The chemical problem with this CobW C-terminal domain-containing protein from Deinococcus is that its surface mixes greasy side chains with charged and polar ones, spread over helix, strand and loop. A binder has to bury enough nonpolar surface to pay for association without stranding polar groups away from water. Here a 90-residue minibinder is changed one substitution at a time, and each mutant is compared with the incumbent, meaning the best design so far. Every structure and outcome below is a computed prediction, with no experimental affinity measurement behind it.

Target sequence: MISVSRTSALSTPNRRKSFTLEADQCLSLWGWQALTERIVTRPGHVLRVKGHLSLDAHPERLLVQAVRDVMTIEPTGQPRDNTCQLVVIGRDLNPSEEREFFARALTFQPSNPLARTGVAAER

Starting binder: QEKEYYNFLLVFNYRVEVDGKEKSYDIPLPFAVAASEDKATQTFLLNIEGEKIEVKVNFEKLSDNTAELEIIITYPDGEVEDLKYTVELR

The first mutant is K23I, in the binder's second strand. The starting design has no reliably modelled position on the target, so K23 has no contacts to assign. With that design as the baseline, K23I lowers predicted affinity. The mutant cannot be placed reliably either, so the comparison is uncertain and contacts cannot explain it. K23 stays.

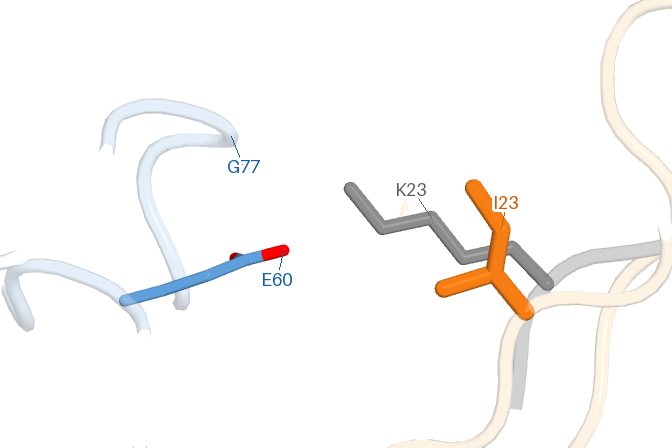
K23I near target E60 and G77, with the old side chain in gray, the new one in orange and target residues in blue. Only one of the repeated predictions is pictured each time, with dashes for its possible hydrogen bonds; the text counts only contacts that most of the models share.

I27L sits further along that strand, where the isoleucine likewise has no dependable contacts. My guess, going by the prediction, is that I27L strengthens binding. The complex now takes a definite arrangement, with L27 against target H58 and P75. Moving the branch one carbon away from the backbone may let the side chain fit better against those rings. This mutant becomes the incumbent.

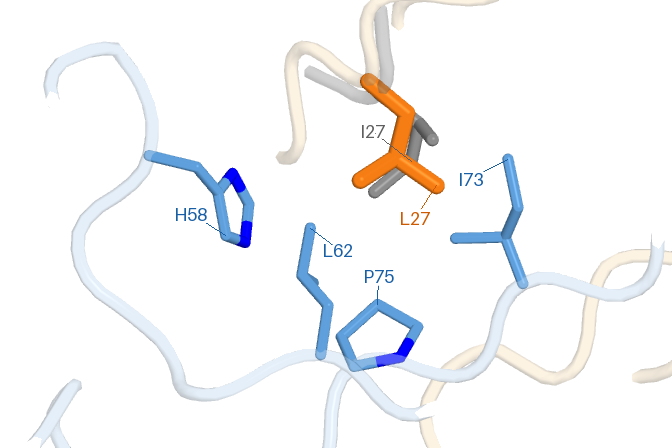
I27L with target H58, L62, I73 and P75.

P30E replaces a second-strand proline that rests on target helix residues W32, Q33 and T36. The predicted result is a large affinity loss, and the binder no longer has a trustworthy placement. Proline offers a compact nonpolar ring and restrains the backbone. Glutamate probably gives up both benefits while bringing a charge to a partly buried spot, so P30 is retained.

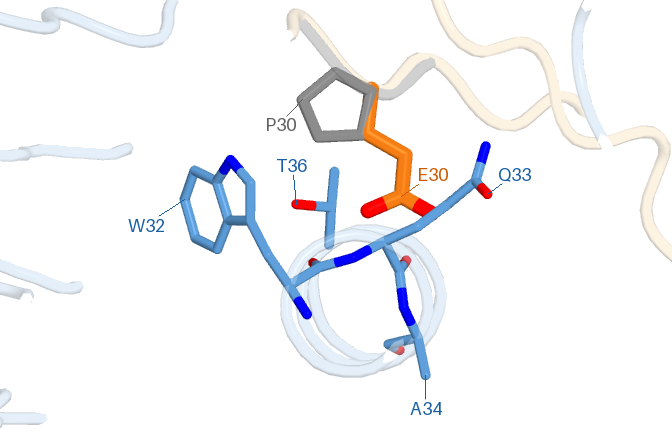
P30E, overlaid on the incumbent's pose, with target W32, Q33, A34 and T36.

Next door, L29S changes a binder leucine that only grazes target I73. Introduced into the incumbent, it produces a large loss in predicted binding. Again the model cannot settle on a complex. Such a light contact hardly accounts for this, so I suspect the leucine also supports the binder's own fold. It stays.

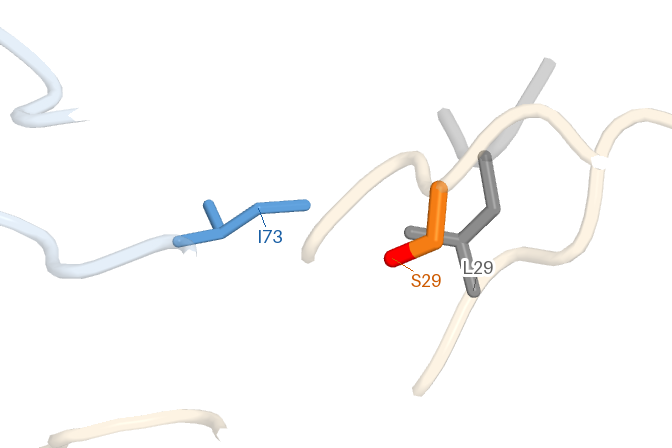
Binder L29S with target I73.

V11F is in the first strand, where valine brushes T117, G118 and V119 in the target's C-terminal loop. Against the incumbent, V11F sharply raises predicted affinity. The backbone at F11 now hydrogen bonds to the backbone of target V119 and A121. A side chain cannot make those bonds itself, so the larger ring presumably helps seat the strand where the loop can pair with it. F11 is carried forward alongside L27.

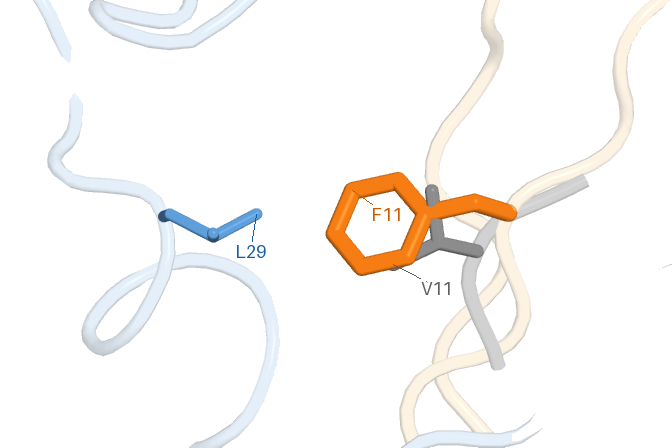
V11F with target L29.

E4F changes a loop glutamate near the binder's N terminus that has no persistent target contact. I expect from the modelling that binding is essentially unchanged. F4 finds no lasting partner either, although binder R15 picks up contact with target E122. An aromatic ring likely earns little with nothing to lie against, and E4 remains.

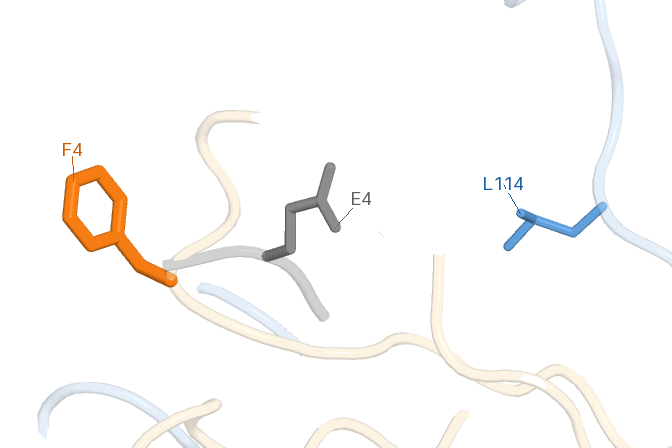
E4F with target L114.

L9M returns to the first strand. The leucine touches target L29, and its backbone pairs with target T117 and V119. This mutant gives a predicted affinity gain. M9 keeps the contact with target L29 and reaches Q33, while its backbone pairing shifts to A115 and T117. The flexible, unbranched methionine may fit the helix better and let the loop settle in a different register. M9 joins the incumbent.

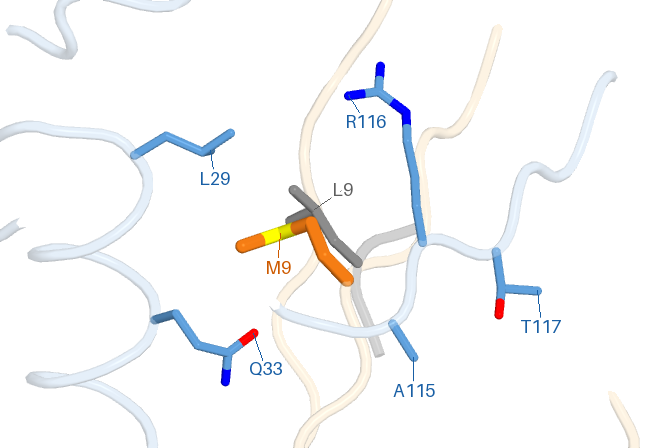
L9M with target L29, Q33, A115, R116 and T117.

F11V puts the original valine back, now with M9 present. In this background F11 lies against target L29 and R116 and pairs through its backbone with T117 and V119. Introduced into the incumbent, F11V produces a loss in modelled binding. V11 shows only backbone bonding to target A121, and binder F12 and Y14 lose their contacts with target A121 and R123, respectively. Both directions of the swap favor phenylalanine, probably because its bulk reaches the helix and steadies the pairing with the loop. F11 is kept.

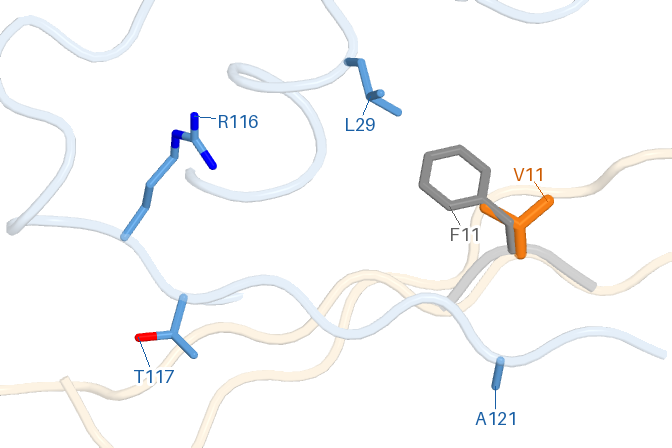
F11V with target L29, R116, T117 and A121.

Q42R is in the third strand, where glutamine hydrogen bonds to the backbone of target D69. Relative to the incumbent, it lowers predicted affinity. R42 gives up that bond and lies against target V40 and M71, while binder F8 gains a backbone hydrogen bond to target Q33 and contact with T117. Those additions apparently do not repay trading a well-placed amide for a charged side chain beside nonpolar residues. Q42 stays.

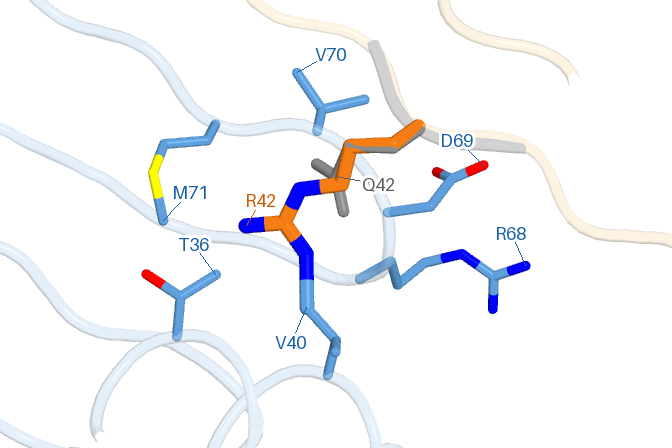
Q42R with target T36, V40, R68, D69, V70 and M71.

P28V replaces a second-strand proline that touches target L29. My reading of the prediction is that it weakens binding greatly. V28 still touches that leucine, binder M9 gains contact with target W30, and binder E49 is no longer close to the like charge of target E60. However, binder F11 comes off target L29. Proline may hold the strand in a shape that lets several residues gather around this leucine, though the contacts only partly explain so large a drop. P28 is retained.

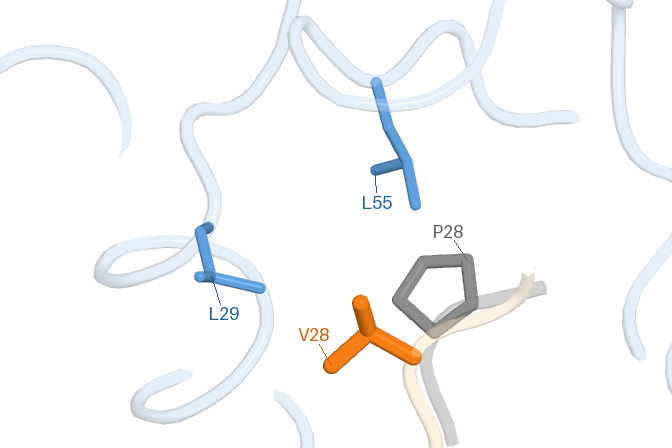
P28V with target L29 and L55.

L83H, in the sixth strand, changes a leucine that makes only glancing contact with target V119. The prediction is affinity parity. H83 has no consistent target contact, which suggests that the leucine contributes little to the interface. The incumbent stands.

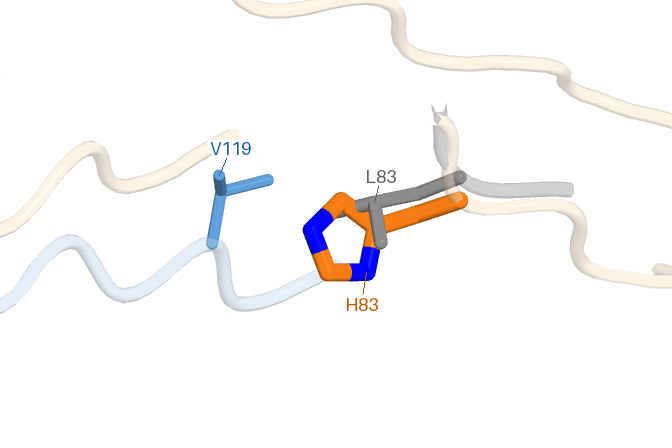
L83H with target V119.

N13Q lengthens a first-strand residue whose backbone pairs with target V119 and A121. Introduced into the incumbent, it produces no net change in predicted binding. Q13 preserves the pairing and adds contact with target A120. Main-chain hydrogen bonds are available to either amide residue, which likely explains the tolerance. N13 remains.

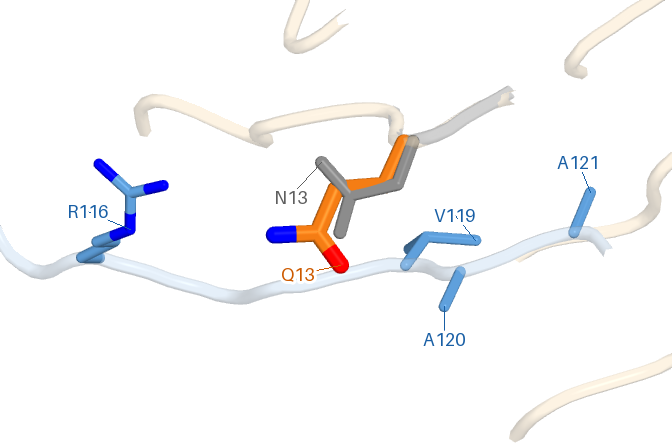
N13Q with target R116, V119, A120 and A121.

F44N replaces a third-strand phenylalanine that sits against target M71. With the incumbent as the baseline, predicted affinity falls steeply. N44 only skims target M71 and I73. Binder Q42 also loses its bond to target D69 and binder T43 its contact with V70, although binder F8 gains a backbone bond to target Q33. Aromatic rings pack well with methionine, and losing this one seems to loosen the neighboring stretch of strand. F44 stays.

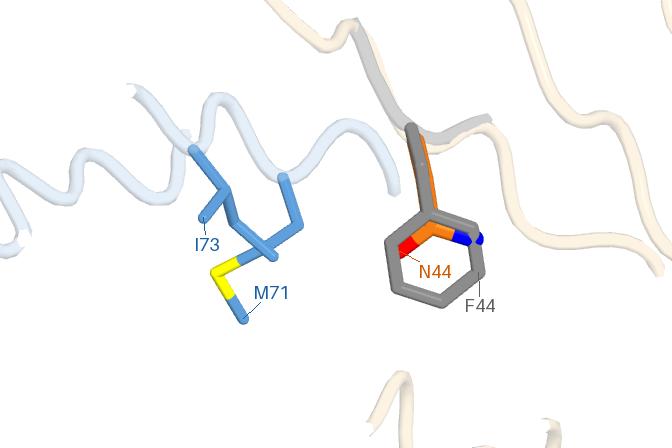
F44N with target M71 and I73.

N7S shortens a first-strand asparagine that touches and hydrogen bonds to target Q33. Going by the model, my guess is that N7S strengthens binding. S7 still touches Q33 but now contacts and hydrogen bonds to target E37. Binder F31 gains a backbone hydrogen bond to Q33, and binder A32 settles against target T36 and V40. A hydroxyl is a good donor for a carboxylate, and the smaller residue may let the binder sit closer to the helix. S7 is carried forward.

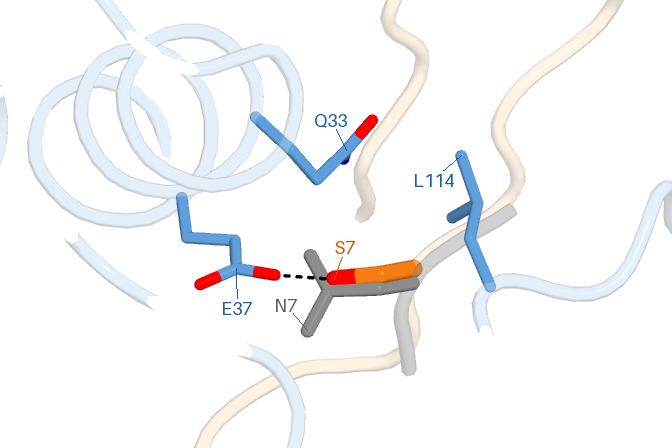
N7S with target Q33, E37 and L114.

R15K changes a first-strand arginine in marginal contact with target E122 and R123. This mutant comes out at predicted affinity parity. K15 lies against E122 and forms a salt bridge with it. An ion pair at the end of a probably mobile tail has to compete with water, which may be why it brings no clear benefit. R15 is kept.

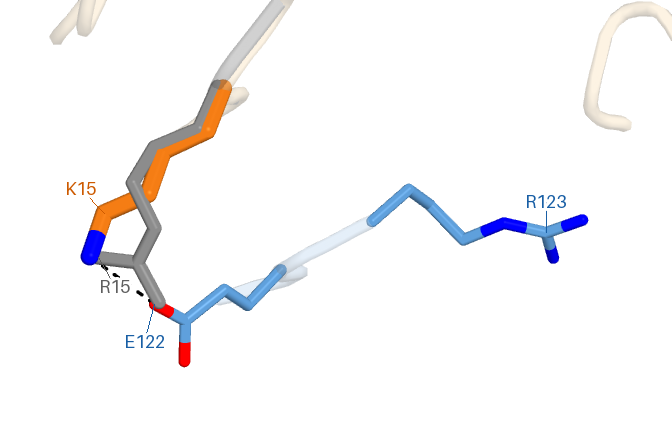
R15K with target E122 and R123.

R15T removes the charge from that same lightly engaged position. Introduced into the incumbent, it produces no appreciable change in predicted binding. T15 has no stable target contact, and binder Y14 loses touch with target R123. Since arginine, lysine and threonine fare alike, I infer that this position and its charge matter little. The incumbent is unchanged.

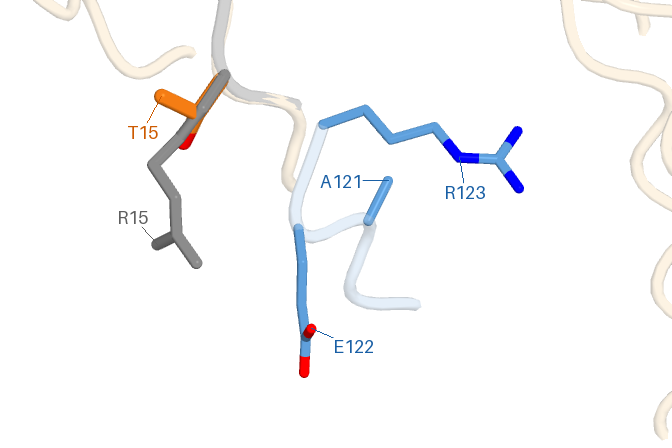
R15T with target A121, E122 and R123.

F8W enlarges a first-strand ring that is only just in reach of target Q33 and T117. It keeps predicted affinity at about the incumbent's baseline. W8 makes fuller contact with T117, but binder P30 loses its contact with Q33 and binder F31 its backbone bond to that residue. The gain at the loop plausibly offsets the loss at the helix, and F8 stays.

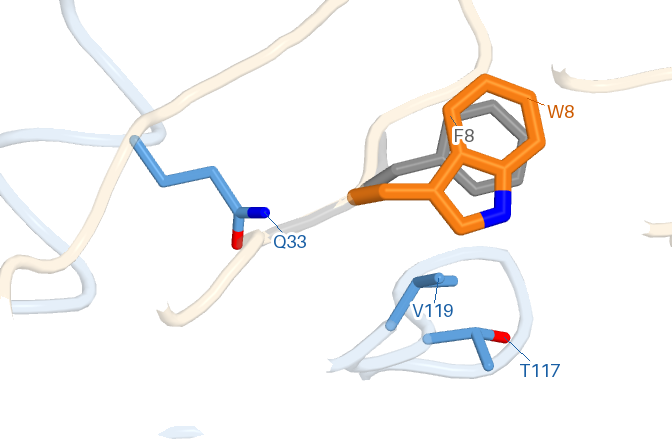
F8W with target Q33, T117 and V119.

The best design overall is N7S/L9M/V11F/I27L. It is predicted to bind far better than the starting design, and its interface is modelled with confidence.

Final binder: QEKEYYSFMLFFNYRVEVDGKEKSYDLPLPFAVAASEDKATQTFLLNIEGEKIEVKVNFEKLSDNTAELEIIITYPDGEVEDLKYTVELR

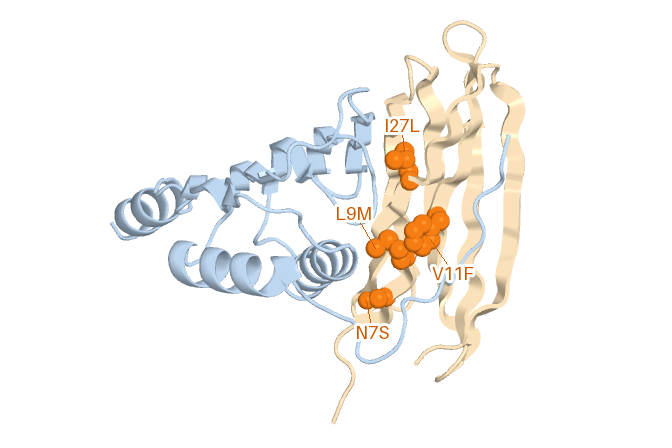
The final complex, with the target in pale blue, the binder in pale orange and the side chains that differ from the start as orange spheres.

The predictions favor a binder that covers the target's helix, strand and C-terminal loop together. At the helix, they favor flexible methionine at binder position 9 and an aromatic ring at 11, both on target L29. They also favor a small hydroxyl at 7 for target E37, which binder Y5 hydrogen bonds to as well. The binder's prolines at 28 and 30, both against target W32, are worth preserving, as is the leucine between them.

Along target D69 to I73, the modelled interface relies on backbone pairing by binder T43, L45 and N47. The preferred side chains nearby are a neutral amide at binder 42, an aromatic ring at 44 against target M71, and leucine at 27 against target P75. Binder K23 ends up in a salt bridge with target E60, which supports keeping it positive.

The changes to avoid are charge at binder 30 or 42, small polar residues at 29 or 44, and valine at 11 or 28. Binder positions 4, 8, 13, 15 and 83 tolerate the substitutions tried, but neither extra bulk nor a new salt bridge among them improves predicted binding.